The target was a TTHB210-like domain-containing protein from Pseudomonadota.

Its sequence, possibly a single domain of the protein: MIHVCRTIAVSLLFGLTTSAIAATENLPLASTLPADVVKISPVVPAMGEHWANPKDLPLGPIYGVSEGRVIFLEFMIDRDTLAKGTSFTDLKSKAGIPLPSVEHVDFDWEPDGHEGYTVPHYDIHLYFVPHNEHMAIKP

The starting nanobody, numbered sequentially along the chain: QVQLVESGGGLVQAGGSLRLSCAASGSTFGILVRGWYRQAPGKQRELVAAISSVGDIKYADSVKGRFTLSRDNAKNTVYLQMNSLKPEDTAVYYCNVFKDRHYWGQGTQVTVSS

The two are predicted to dock like this:
């Protein structure tokens, strides 16, 4: 007589382990960014560290890093350039590695700029992690 | 707004050393990245070394282990110590800082004789 109990236990264990490991493993390691990409900020609340090739500033790409993993791609577009009607096309990573799907986009207005870019501009963040998760990032 | 003054270039034999200096003046608060680029005749300008405001330093693969970037924040100056120089290091070396935009020095010639 063959019993049903063995099938149920295997299914429950499988479901719990895949969610946490898969989410972490889908984020690229910051150590795989090109050798000329430098860390340009400490941990910024809700964002993490900012990393960039200096030659790509101010526009970007800028890579967001939390706990050694890439969590966003960022571009900075100043107000005066937008007011001229300049088109920005083919904005993309220069990391040379696959990036995860974009989870959401933040279009952040910086009316006085911030440290590192002091002109009025938008920060455009393409996040690879949920909004509530990156909002919990602390220095 | 930012002025850059380079010094320390010259002619040197292969295997020799040079030390480049770049002093920044003017509106230097908020400089995000400081570094050195170089351009050989007929080539594109390439990054040699950069240091960020948080102290992260990167080198081009071609100079790693031979060149050392350092800074003196009190003097608003960065230094590039170039050891074990090779003829392929011959180029005009440009100081660069990024703040709101890139600022460039006028360049200093480095010539490495074989």
């Amino acid at each position: 007589m063959i019993h049903v109990c063995r099938t149920i236990a295997v299914s429950l264990l499988f479901g719990l382990t895949t969610s946490a490991i898969a989410a972490t493993e889908n984020l690229p390691l910051a150590s795989t960014l090109p050798a000329d990409v430098v860390k340009i900020s400490p941990v910024v609340p809700a964002m993490g560290e900012h990393w960039a090739n200096p030659k790509d500033l101010p526009l970007g790409p800028i890579y967001g890093v939390s706990e050694g993993r890439v969590i966003f791609l960022e571009f900075m577009i100043d107000r005066d350039t937008l007011a001229k009607g300049t088109s920005f096309t083919d904005l993309k990573s220069k990391a040379g590695i696959p990036l995860p799907s974009v989870e959401h986009v933040d279009f952040d207005w910086e009316p006085d700029g911030h440290e590192g870019y002091t002109v009025p501009h938008y920060d455009i963040h393409l996040y690879f992690v949920p909004h509530n998760e990156h909002m919990a990032i602390k220095p | 707004q930012v002025q850059l003054v380079e010094s320390g270039g010259g002619l040197v034999q292969a295997g020799g050393s040079l030390r480049l200096s770049c002093a920044a003046s003017g509106s230097t608060f908020g400089i995000l990245v400081r570094g050195w680029y170089r351009q050989a005749p007929g080539k594109q300008r390439e990054l040699v070394a950069a240091i960020s405001s948080v102290g992260d330093i990167k080198y081009a693969d071609s100079v790693k282990g031979r060149f050392t970037l350092s800074r003196d924040n009190a003097k608003n100056t960065v230094y590039l110590q170039m050891n074990s120089l090779k003829p392929e290091d011959t180029a005009v070396y440009y100081c660069n800082v990024f703040k709101d935009r890139h600022y460039w020095g006028q360049g200093t010639q480095v010539t490495v004789s074989s």

All the structures and binding outcomes that follow were computed, and none was measured.

The first variant carried two nanobody mutations, L32T in CDR1 and D100R in CDR3. It greatly underperformed the starting design in silico, so the starting design remained our template, the best so far. The binder's L32 had rested against target I40 and G116, while its D100 only grazed the target loop from Y117 to V119. The variant could not be placed on the target with confidence, leaving no new contacts to tell us which mutation mattered.

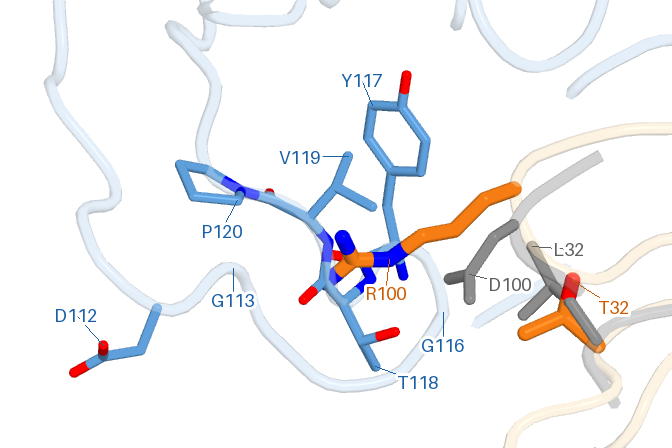
L32T and D100R are overlaid on the template's pose near target G116, Y117, T118 and V119, with old side chains in gray, new ones in orange and target residues in blue. Only one of the repeated predictions is pictured each time, with dashes for its possible hydrogen bonds; the text goes by what most predictions agree on, which may be fewer bonds.

Next came L32V, together with V54L in CDR2. The predicted effect was strongly negative, and no reliable pose emerged. In the template, V54 lay across target K39, I40 and S41, sharing I40 with the binder's L32. Both mutations kept the side chains hydrophobic, so size or shape probably mattered at one of these sites at least.

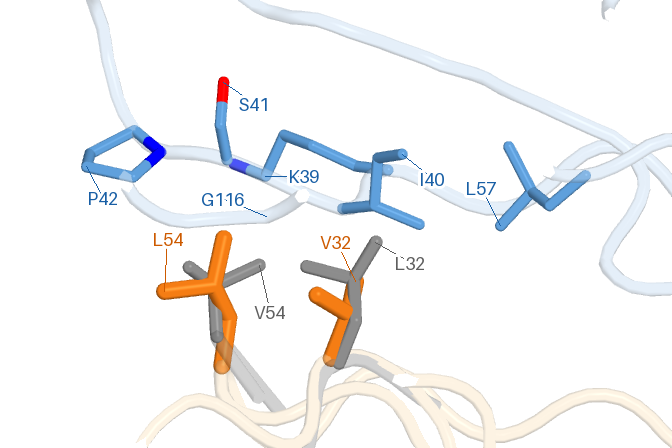
L32V and V54L are shown with target K39, I40, S41 and G116.

Then we had a single mutation in CDR2, K58Y. This variant outperformed the template in silico by a wide margin and took its place. The lysine had lain against target V37 and V38, whereas the tyrosine met A35 and D36 on the same loop. The binder's framework residue L47 also gained a contact with target P54. Perhaps a flexible, charged side chain had been a poor partner for two valines, and replacing it let the nanobody settle more comfortably.

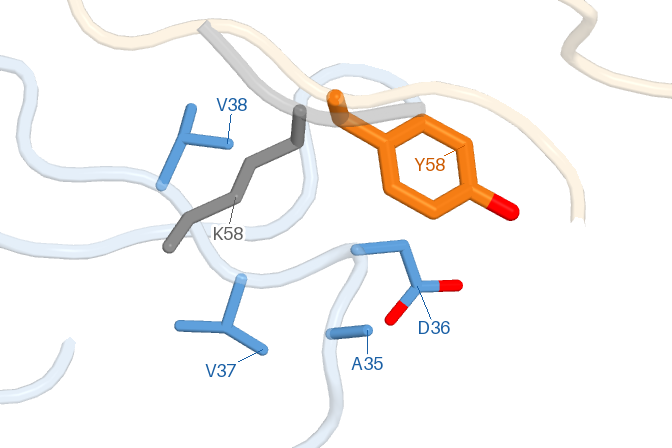
K58Y appears beside target A35, D36, V37 and V38.

On that template, V33A in CDR1 was combined with S53A in CDR2. The pair had a large negative predicted effect and was dropped. The binder's V33 had touched P54, in a helical part of the target, while its S53 made only glancing contact with target I40. Shrinking the valine may have removed useful hydrophobic contact with the proline ring, but there was no dependable pose to check that against.

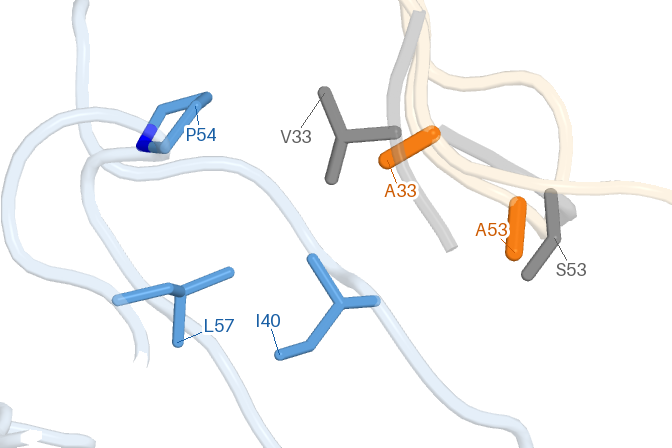
V33A and S53A are overlaid on the template's pose with target I40, P54 and L57.

The following variant, V33L with D100Y, heavily underperformed the template in silico. The leucine kept the valine's contact with target P54 and added I40, and the tyrosine leaned on target Y117 and V119, which the aspartate had hardly reached. The binder's L47 also picked up target K55, and its S53 formed a hydrogen bond to the backbone of target I40. Against those gains, binder V54 lost target I40 and binder D56 lost target V38. CDR2 may have been nudged out of place, though the contacts did not readily explain so large a drop.

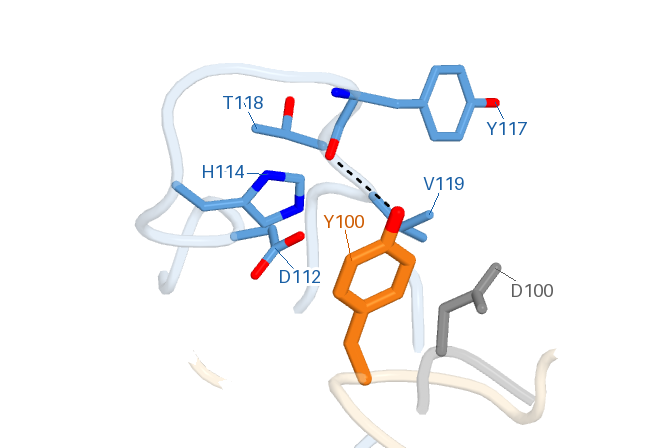
D100Y is shown with target H114, Y117, T118 and V119.

What about A50L in CDR2, paired with D100I? The predicted effect was sharply negative. Neither original residue had done much: the binder's A50 just brushed target P54, and its D100 skirted target Y117 to V119. A lightly engaged position need not have room for a bulkier side chain, but without a trustworthy pose the cause stayed unknown.

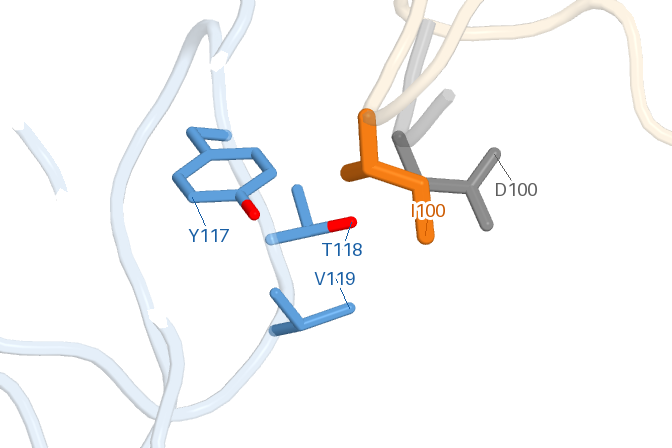
D100I is overlaid on the template's pose beside target Y117, T118 and V119.

Another variant joined L32Q to D56E in CDR2, and it underperformed badly in silico. The glutamine still reached target I40 and G116, as the leucine had, and the binder's Y58 gained target V38. Binder D56, however, had touched target V38 and K39 and hydrogen-bonded to the K39 backbone. The longer glutamate still lay against K39 but gave up the rest. That loss could have been responsible, as could putting a polar amide against the target's isoleucine.

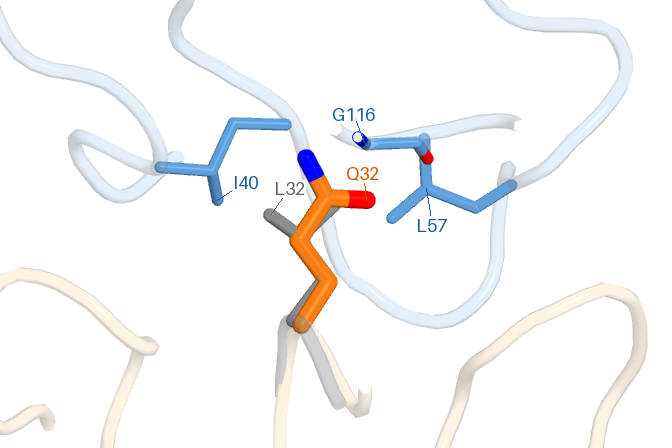
L32Q is drawn with target I40, L57 and G116.

Y58W was then tried alone, with a strongly negative predicted effect. Where the tyrosine had sat against target A35 and D36, the tryptophan variant found no convincing placement at all. The larger double ring was plausibly too much for this edge of the interface, and the template kept its tyrosine.

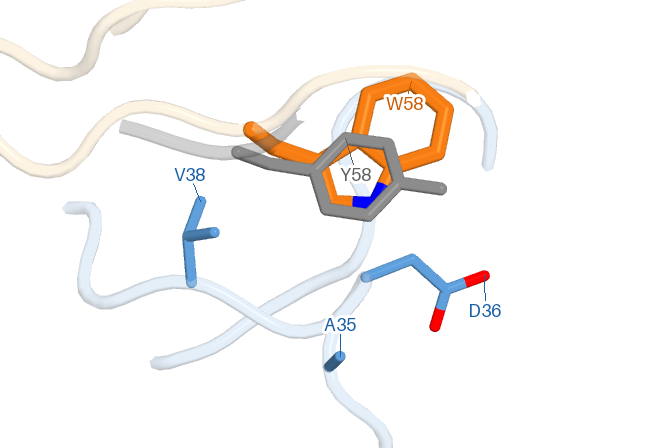
Y58W is shown next to target A35, D36 and V38.

Two CDR3 mutations followed, F98M and D100N. Together they outperformed the template in silico, and both were carried forward. The methionine covered target L57 and P58, just as the phenylalanine had. The visible difference lay at binder position 100. In place of the loosely engaged aspartate, the asparagine nestled against target Y117 and V119 and hydrogen-bonded to both the backbone and the side chain of T118. An amide can donate hydrogen bonds where a carboxylate only accepts them, which offered a likely explanation, although this variant did not separate the two mutations.

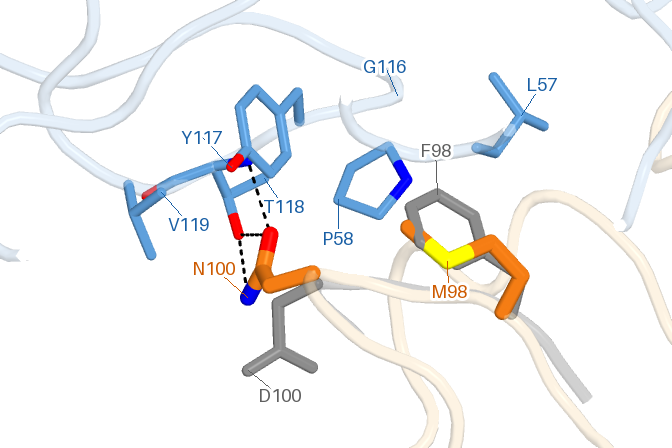
F98M and D100N appear with target L57, P58, Y117, T118 and V119.

From there, L32R was paired with V54I. In silico, the variant underperformed the new template by a long way and yielded no credible pose. In this template, L32 touched target G116, and V54 spanned target K39 to S41. A long, charged arginine may have been unwelcome at the first site, or extra bulk at the second.

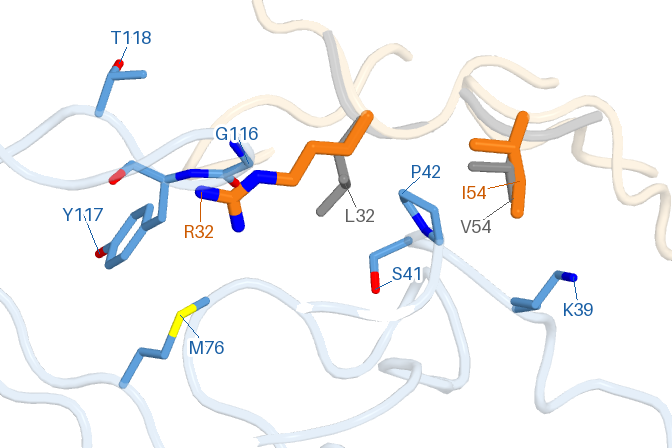
L32R and V54I are overlaid on the template's pose near target K39, S41, G116 and Y117.

The next variant combined Y58A with M98F, which restored the original phenylalanine. Its predicted effect was positive, and it became the template. The alanine touched target D36 and V38, where the tyrosine had touched A35 and D36, and the phenylalanine took over the methionine's contacts with target L57 and P58. The framework joined in as well: binder Y37 hydrogen-bonded to the backbone of target K55, and binder L47 reached target D36. A small residue at position 58 may have let the framework approach more closely. Neither mutation could be credited alone, but an aromatic ring at 58 was evidently dispensable.

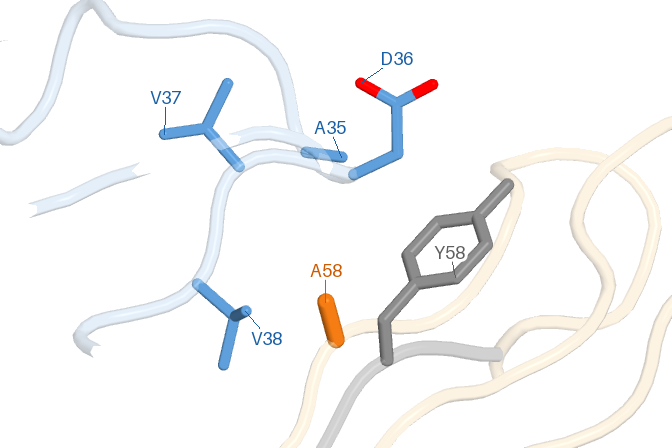
Y58A is shown beside target A35, D36, V37 and V38.

Then came two neighbouring CDR2 mutations, S52E and S53I, whose predicted effect was large and negative. The binder's S52 had hydrogen-bonded to the backbone of target K39 and rested on I40, which its S53 scarcely reached. The variant's pose was too uncertain to read. A serine so near the target's main chain may leave little space for glutamate, though the isoleucine could also have contributed.

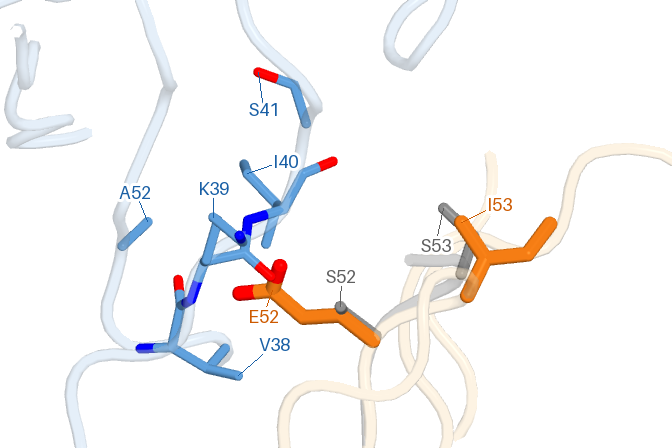
S52E and S53I are overlaid on the template's pose with target V38, K39, I40 and S41.

With L32I and F98Y, the nanobody underperformed the template in silico. Both positions kept their old partners. The isoleucine added target E115, and the tyrosine added target G116, including a hydrogen bond to its backbone. Meanwhile, the binder's N100 lost target Y117 and its hydrogen bonds to T118. The new contacts seemed to come at the expense of more useful ones further along the same target loop.

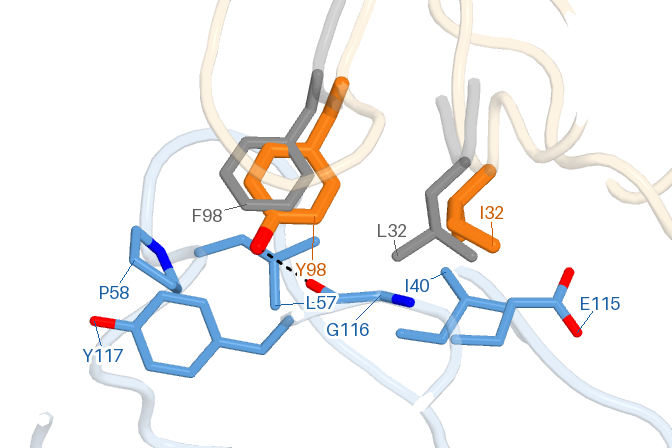
L32I and F98Y are drawn with target I40, L57, P58, E115 and G116.

S52T added just a methyl group to the binder, and the predicted effect was negative. The threonine preserved the serine's hydrogen bond to the target K39 backbone and its contact with I40, and it also pressed against V38 and K39. Elsewhere, binder L47 lost target D36. One reading was that the methyl group propped the neighbouring framework away from the target.

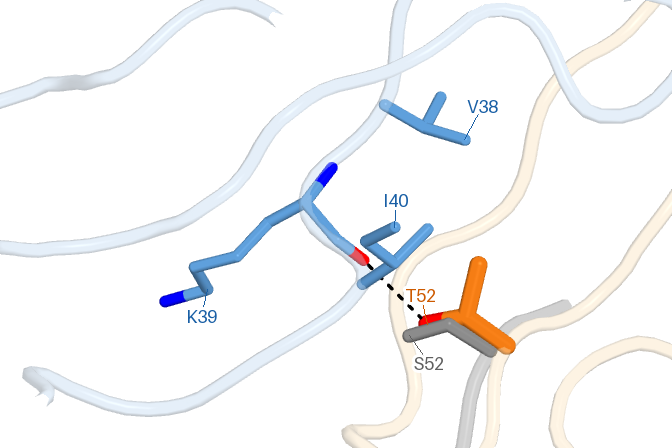
S52T appears alongside target V38, K39 and I40.

I57V in CDR2 was tested with N100V, and this variant underperformed in silico. Binder position 57 only skimmed target V38, before and after. At position 100, the valine held on to target V119 but lost Y117 and the hydrogen bonds to T118. That made the missing amide the likelier cause, since a valine side chain has no polar group to offer.

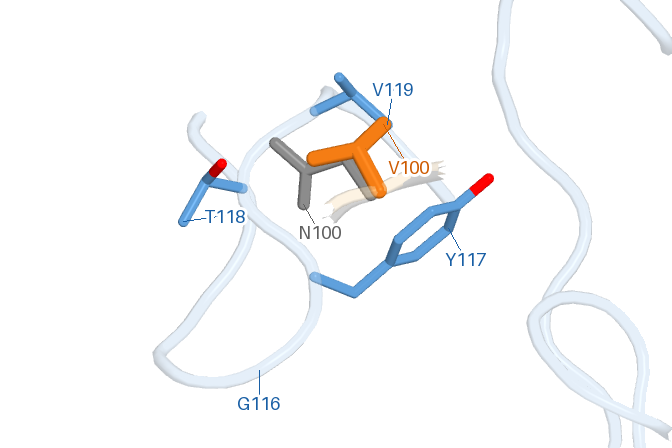
N100V is shown with target G116, Y117, T118 and V119.

Another pair, D56S and N100S, had a negative predicted effect. The serine at binder position 56 still touched target K39, but without the aspartate's backbone hydrogen bond or its contact with V38. The serine at 100 retained target Y117 and the hydrogen bonds to T118, while losing V119. Keeping those hydrogen bonds was therefore not enough, and either serine may simply have been too short.

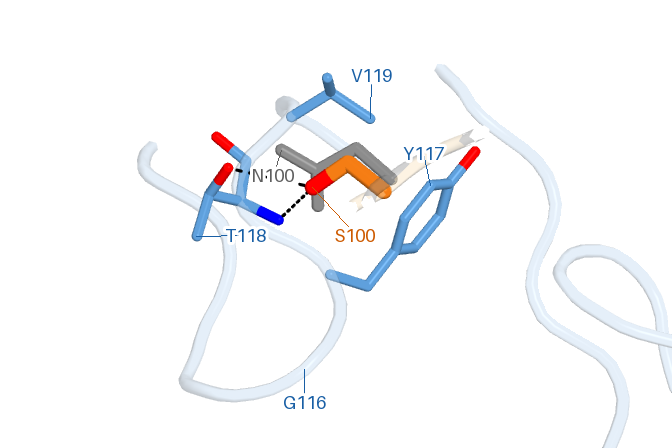
N100S is drawn beside the target loop from G116 to V119.

Y59F, in CDR2, was essentially neutral in silico, and the template stayed as it was. Tyrosine and phenylalanine both lay at the fringe of the interface, just within reach of target A35 and D36. The hydroxyl group apparently contributed little there.

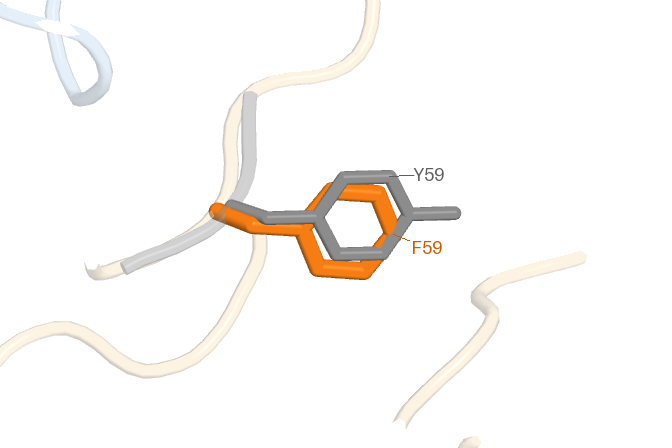
Y59F is shown with no target residue close enough to be drawn.

N100M was tried on its own and greatly underperformed the template in silico. The methionine lay against target Y117 and T118, but the asparagine's hydrogen bonds to T118 and its contact with V119 were gone. This time the loss could be assigned to binder position 100, suggesting that a long hydrophobic side chain was a poor substitute for a compact, hydrogen-bonding one.

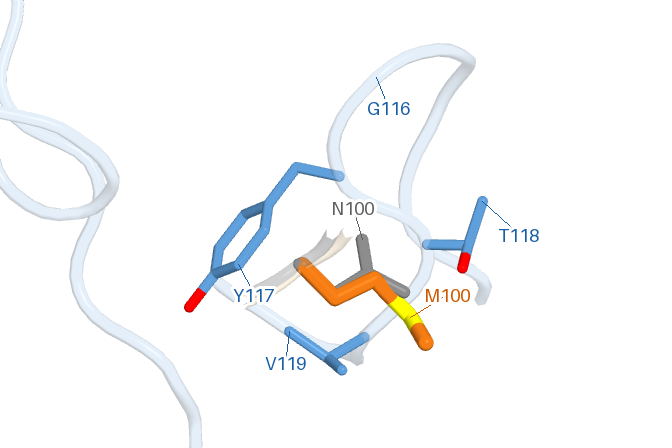
N100M appears with target G116, Y117, T118 and V119.

The best design overall was thus the template produced by Y58A and M98F. It differed from the starting nanobody only by K58A and D100N, and it far outperformed that nanobody in silico, with a confidently predicted interface.

Its sequence was: QVQLVESGGGLVQAGGSLRLSCAASGSTFGILVRGWYRQAPGKQRELVAAISSVGDIAYADSVKGRFTLSRDNAKNTVYLQMNSLKPEDTAVYYCNVFKNRHYWGQGTQVTVSS

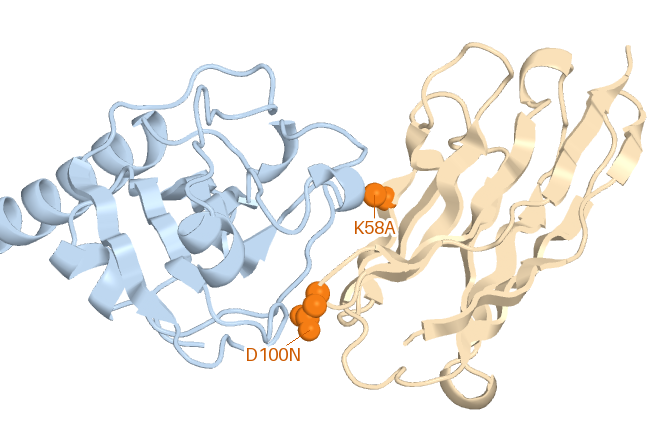
The whole final complex is shown with the target in pale blue, the binder in pale orange and the side chains changed by K58A and D100N as orange spheres.

So what did this target want from a binder? Along the target loop from D36 to S41, the predictions favored compact CDR2 side chains: S52 and D56 to hydrogen-bond to the target's K39 backbone, V54 to lie across the loop, and alanine at 58, where tyrosine had also improved on lysine. Around target P54 to P58, they favored hydrophobic contact from the binder's V33, L47 and F98, with its Y37 and H102 hydrogen-bonding to the target backbone, although positions 37, 47 and 102 were never varied. The binder's L32 bridged target I40 and G116. At binder position 100, the preference was for asparagine, a neutral amide that could bond to target T118 while touching both Y117 and V119.

The predictions argued most directly against threonine at binder position 52, tryptophan at 58 and methionine at 100. They also disfavored every variant that altered the binder's L32, V33, V54 or D56, though those mutations always came with a partner. And they gave little reason to add bulk for the sake of contacts, since several variants that gained new partners lost existing ones elsewhere and underperformed in silico.